# Side-chain swaps in a minibinder against a ferritin-like protein

The target is a ferritin-like domain-containing protein from Chloroflexota, possibly a single domain of it.

Target sequence: MDVQTIRDLFLHDLGDIYDAERKIAKMLPILASEVIDNPSREALQEHERETLQQIANLERCFQILNARMPNTTCPVADALQKEHDNFLKEGPPQVLLTLFNLGAAAKTEHYEIACYRGLVAKAKLMGEEECYRLLEENLRQEEEMAQRVERLEQQFGQQHIPHAQQADR

Starting binder: MYLNLLYPAERIPERPFTPEEREFARNTLDFYEWILREINEGRFLPPPGSSPEAIERFRRRLEAFIERLRRKLRER

A model of the two together, with the target as the first chain:
């Protein structure tokens, strides 16, 4: 794809997040199956549903733009999957794997937040009001889930890490 | 909501795919085949409040779309 205009850049970035969301959607049930506590599992399962809705919203953006998406591959999503696979090979205890998965989810959310902020700004610049609205909806969901997962990470650590390993001991 | 919005079947052209369209179609097929497996194996997470009938309609639409895309990809 030749990237010459702001519309070309928008479509490139839209294709990138579409590829990333599909990879993330597949990753989330794996992360959910590996955590040991119900609040973390429920959050990751809820985020899987949100991600499927975000994919549907992106597909709607393709329809509005009357465009075929560039076949874009998101290397960042691939790297996040590889990070998880590599950590599993180290054979971590379940408590530490739970913390790792919550951290991985938070990292993923922040990457997506950065992507959606850029897309929202470009949609506004281009006057694409319906795409803007759909992308902003996706952004808000990512922002809310990032906060929730980070709170869960903090709470899980306090509750499940032996006190001898925590700073106030 | 994601039970009602899926890659429209009419976006598959009658003409042969270009190489770029073919690659995109393969990636899309791989993703929708994953969703179908999750449904068939009882792991799919539908929107809250989805009726069994709505999930089955989605599964059938998905299966039909997958079959159309597979046929198109076999063409040269």

All structures and binding outcomes here are computed predictions, with no experimental measurements behind them.

## 1. F24L

Does F24L compromise binding relative to the starting design?

Prediction: Yes, severely. In the binder's second helix, F24 lies against target Y18 and M69. With leucine there, the binder cannot be placed with confidence. The smaller side chain probably fails to replace the ring's broad hydrophobic contact.

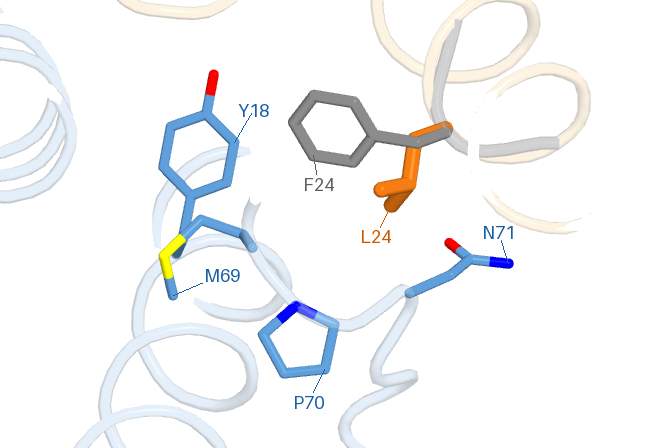
F24L overlaid on the earlier pose near target Y18, M69, P70 and N71, with the old side chain gray, the new one orange and target residues blue. Each close-up shows one of several predicted models, with close polar atoms joined by dashes; only those that persist from model to model count as bonds in the text.

## 2. L45F

Should the L45F variant be considered a downgrade from the current lead, still the starting design?

Prediction: Yes, a downgrade. The binder's loop residue L45 rests against target Q45, E48 and R49. Phenylalanine loses E48, suggesting that a flat ring fits among these long side chains less well than branched leucine.

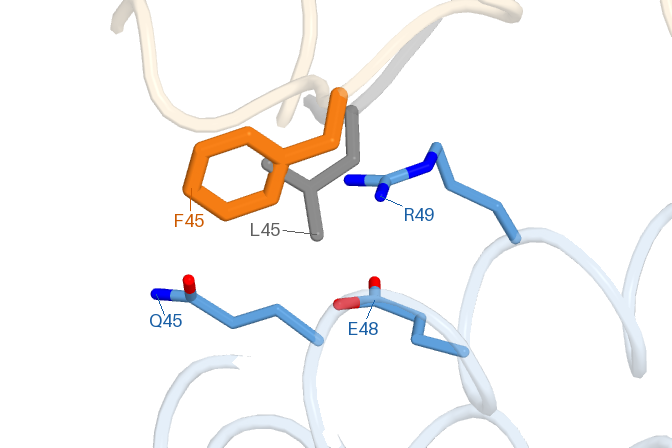
L45F beside target Q45, E48 and R49.

## 3. Y2E+Y7V+E23Q

Is this binder improved by Y2E+Y7V+E23Q?

Prediction: It appears not; binding worsens. In the binder's opening loop, position 2 loses target R49, L52 and Q53. In its second helix, position 23 loses a hydrogen bond to target N71. Valine at first-helix position 7 gains contact with target E59 and M69, but no single swap's effect can be separated out.

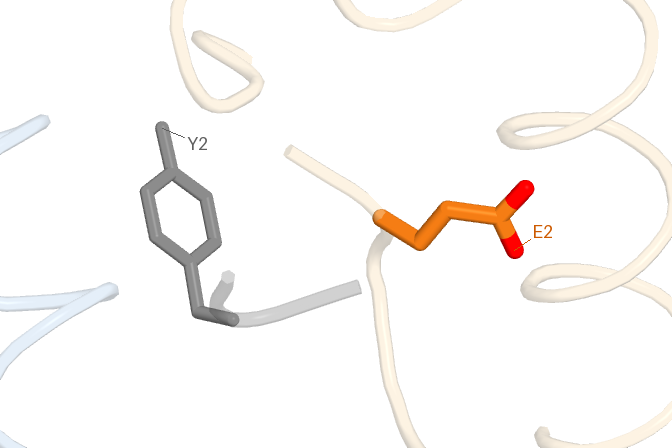
Y2E, with the old binder overlaid on the new pose and no target residue near enough to draw.

## 4. Y7A

Does Y7A compromise binding relative to the current lead?

Prediction: No, it's an improvement. Binder Y7 only grazes target E59, whereas alanine nestles against E59 and Q63. Binder L5, P8 and R11 also gain contacts, although binder E21 loses its salt bridge to target R68. Removing the bulky ring may let the first helix settle closer. Y7A is carried forward.

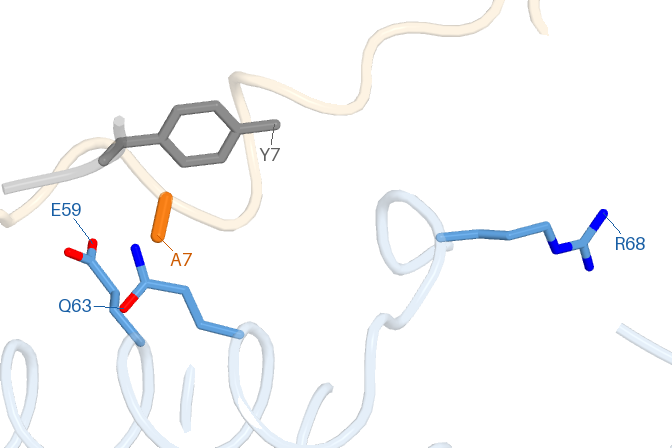
Y7A with target E59, Q63 and R68.

## 5. N4R

Is the N4R variant a step down from the current lead?

Prediction: Yes, a step down. N4, in the binder's opening loop, brushes target E59. Arginine finds no lasting partner, and binder L5, R11 and P13 lose contacts. Its positive charge may be unwelcome near target R60.

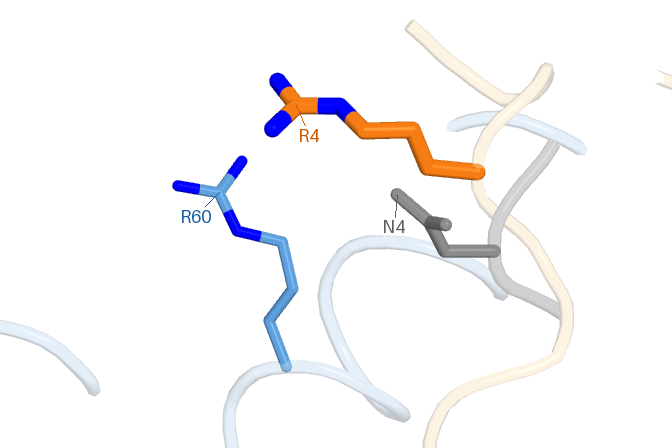
N4R near target R60.

## 6. P13F

Does P13F improve this binder?

Prediction: It appears not; binding weakens. P13, in the loop after the binder's first helix, touches target M69. Phenylalanine loses that contact, and binder L5, L6 and A7 lose theirs with target E59. Proline's rigidity may help position this whole segment.

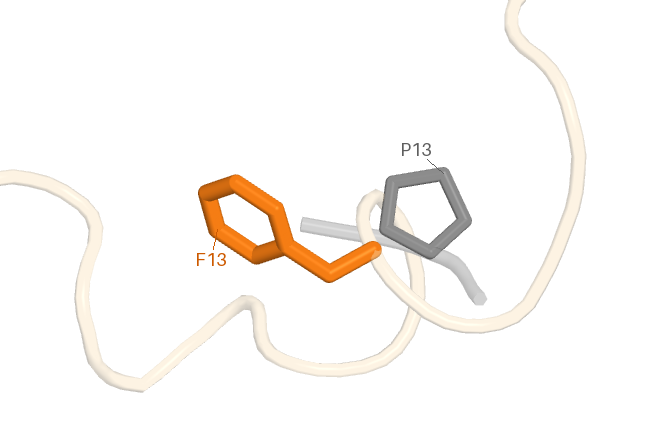
P13F, with the old binder superimposed on the new pose and no target residue close enough to show.

## 7. L5A+R15L+E23K

Does L5A+R15L+E23K compromise binding relative to the current lead?

Prediction: Yes, by a wide margin. The binder's loop residue L5 covers target I55, A56 and E59, a patch alanine hardly reaches. Lysine at binder position 23 gives up a hydrogen bond to target T73, while loop position 15 has no stable contact before or after. Lost hydrophobic packing is a plausible cause, but L5A is not tested alone.

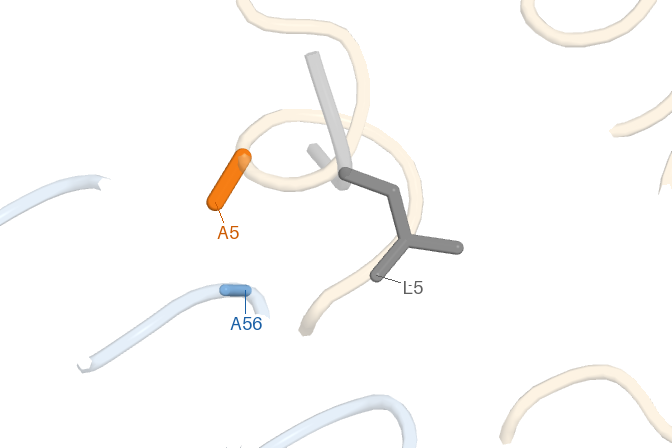
L5A near target A56, with the old binder overlaid on the new pose.

## 8. P8G

Should we count the P8G variant as a downgrade from the current lead?

Prediction: Yes, a large one. P8, in the binder's first helix, sits against target Y18, E59, F62 and P70. Glycine merely skims E59 and Q63. Having no side chain, it probably leaves this largely hydrophobic site unfilled and may loosen the helix.

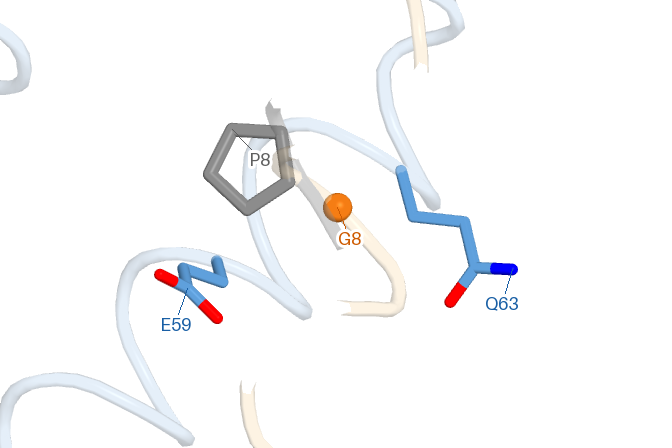
P8G near target E59 and Q63, with the old binder placed on the new pose.

## 9. Y2F

Is this binder improved by Y2F?

Prediction: It appears not; binding worsens. Binder Y2 lies along target L52 and Q53, while phenylalanine keeps only a glancing contact with Q53. Binder A7 and P8 lose contacts too. Only a hydroxyl is removed, and the contacts do not explain why that matters.

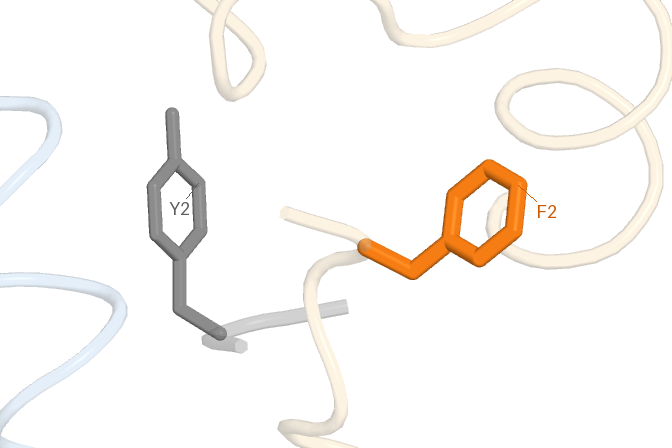
Y2F, with the old binder overlaid on the new pose and no target residue within drawing range.

## 10. R11A

Does R11A compromise binding relative to the current lead?

Prediction: Yes, it compromises it. From the binder's first helix, R11 hydrogen-bonds to target N66 and leans against M69. Alanine holds neither, and binder L5 and A7 slip off target E59. A polar link to this target loop seems to steady the region.

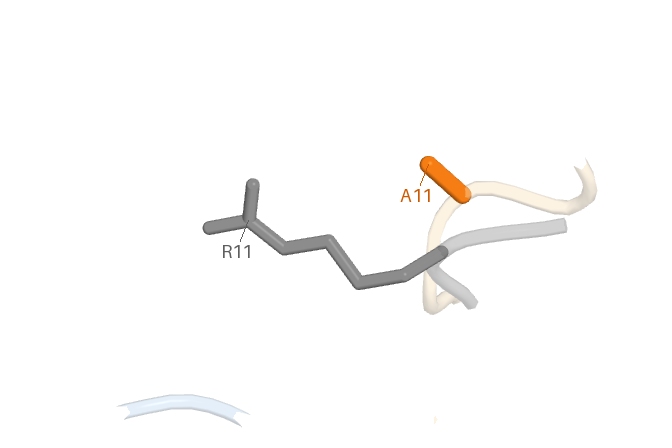
R11A, with the old binder superimposed on the new pose and no target residue near enough to draw.

## 11. P8I

Would the P8I variant be a downgrade from the current lead?

Prediction: No, an upgrade. Of proline's partners, target Y18, E59, F62 and P70, isoleucine keeps only P70, so packing alone does not explain the gain. However, binder A7 gains a backbone hydrogen bond to target E59. Isoleucine stays hydrophobic while supplying the backbone NH that proline lacks, which may help the start of the helix engage that glutamate. P8I joins Y7A in the lead.

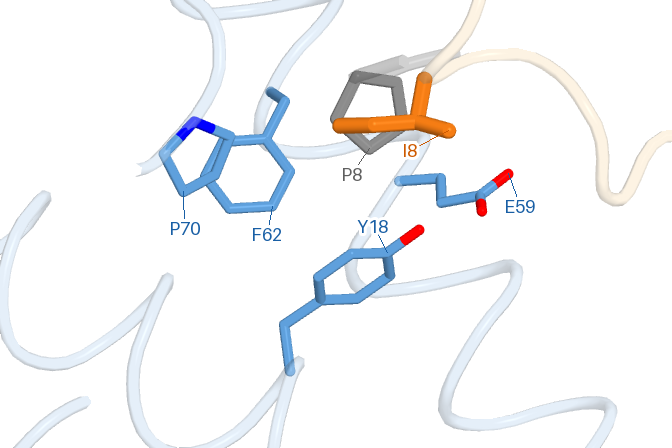
P8I with target Y18, E59, F62 and P70.

## 12. T28Q

Does the binder benefit from T28Q?

Prediction: It appears not; binding declines. T28, in the binder's second helix, hydrogen-bonds to target R22. Glutamine makes only faint contact with Y18 and R22, and the backbone bonds from binder L6 and A7 to target E59 disappear. The longer side chain may not fit the spacing here.

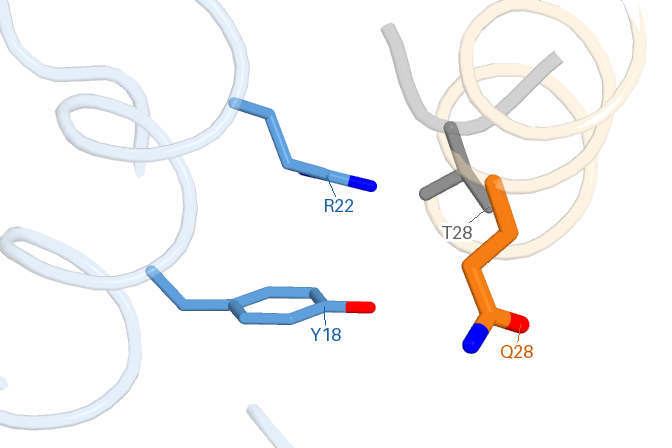
T28Q beside target Y18 and R22.

## 13. I8D

Does I8D compromise binding relative to the current lead?

Prediction: Yes, greatly. Binder I8 contacts target P70, but aspartate only brushes Q63, and binder L6 and A7 lose their backbone bonds to target E59. A negative charge probably suits neither the hydrophobic site nor the nearby glutamate. Aspartate also has a backbone NH, so that feature alone is evidently not enough.

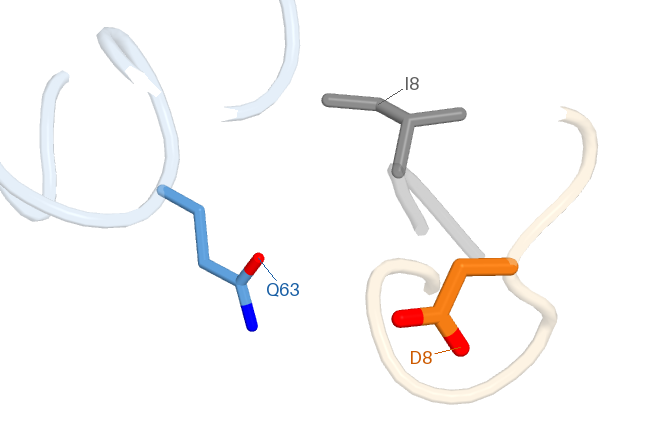
I8D near target Q63, with the old binder overlaid on the new pose.

## 14. Y2A

Should the Y2A variant be considered a downgrade from the current lead?

Prediction: No, essentially a lateral move. Alanine gives up binder Y2's contacts with target R49, L52 and Q53 at no clear cost. The ring therefore seems dispensable, which leaves the earlier Y2F result unexplained. The lead keeps Y2.

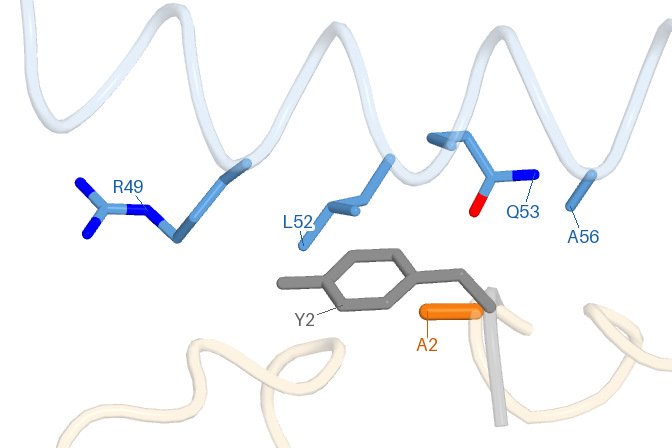
Y2A with target R49, L52, Q53 and A56.

## 15. N27S

Is this binder improved by N27S?

Prediction: It appears not; binding stays about the same. At this position in the binder's second helix, asparagine and serine both hydrogen-bond to target D19, so either small polar group seems adequate. The lead keeps N27.

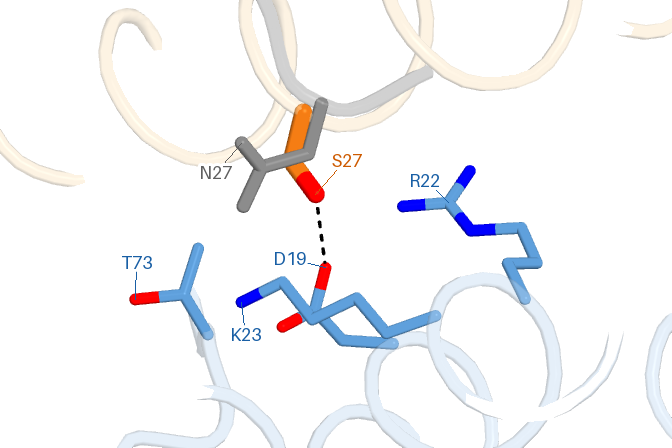
N27S with target D19, R22, K23 and T73.

## 16. N4G+R11N+E20D

Does N4G+R11N+E20D compromise binding relative to the current lead?

Prediction: No, it's an improvement. Binder R11 engages target N66, A67 and M69; asparagine instead hydrogen-bonds to the backbone of F62 and A67 and rests against F62. Binder G4 remains peripheral, and D20, in the second helix, keeps the contact with target N71.

Elsewhere, binder I8 trades target P70 for E59 and F62, and binder L3 gains a backbone bond to target Q53. The first helix may be better seated, but no one swap can take the credit. All three are carried forward.

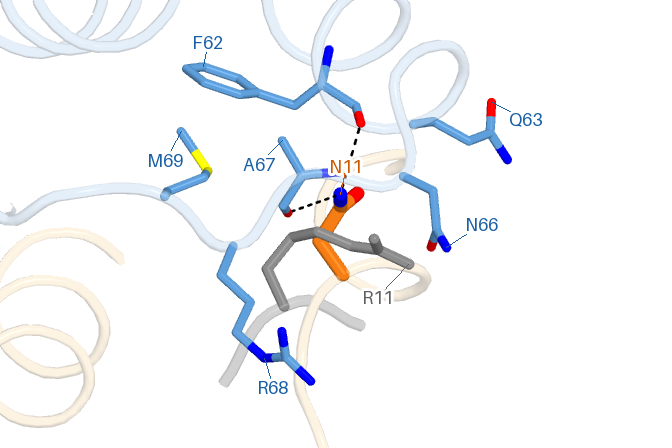
R11N with target F62, Q63, N66, A67, R68 and M69.

## 17. Y2R

Is the Y2R variant a downgrade from the current lead?

Prediction: Yes, a steep one. Binder Y2 lies against target R49, L52 and Q53; arginine scarcely reaches Q53, and binder L3 loses its backbone bond there. Since alanine is tolerated, the likelier problem is what arginine adds, perhaps a positive charge repelled by target R49.

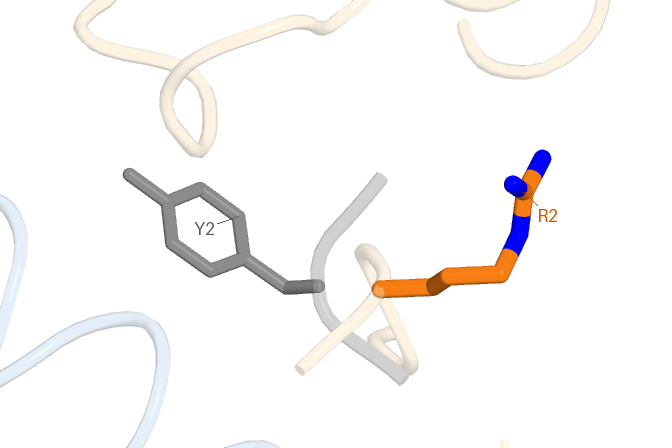
Y2R, with the old binder overlaid on the new pose and no target residue close enough to show.

## What this target wants

The best design carries N4G+Y7A+P8I+R11N+E20D. It is predicted to bind far better than the starting design, with a confidently modelled interface.

Final binder: MYLGLLAIAENIPERPFTPDEREFARNTLDFYEWILREINEGRFLPPPGSSPEAIERFRRRLEAFIERLRRKLRER

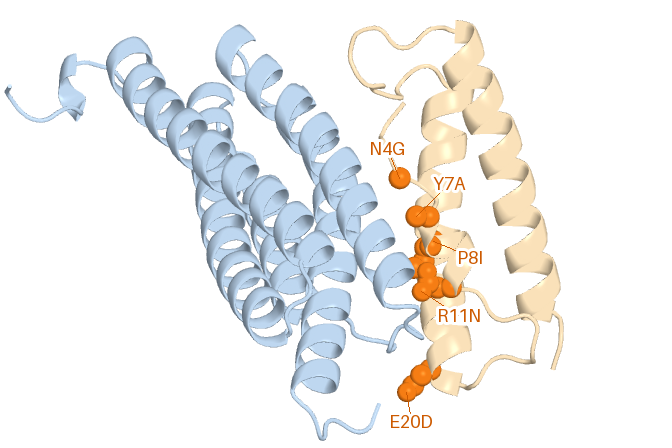
The final complex, with the target pale blue, the binder pale orange and the side chains that differ from the start as orange spheres.

The predictions favor a binder whose opening loop and first helix sit close around target E59, which hydrogen-bonds to the backbone of binder residues 6, 7 and 8 and to binder Y32. That arrangement goes with a small residue at binder position 7, a hydrophobic one at 8 and a polar one at 11 that can bond to the target near F62 through A67.

They also favor keeping binder F24's ring against target Y18 and M69, binder T28's short polar side chain at target R22, leucine at binder position 45 and proline at 13. Binder L5, F31 and W34 add hydrophobic contact, though none is tested alone. Binder position 27 accepts asparagine or serine, and position 2 accepts tyrosine or alanine.

The binder swaps predicted to cost most on their own are leucine at 24, glycine or aspartate at 8, and arginine at 2. Also disfavored are phenylalanine at 2, 13 or 45, arginine at 4, alanine at 11 and glutamine at 28.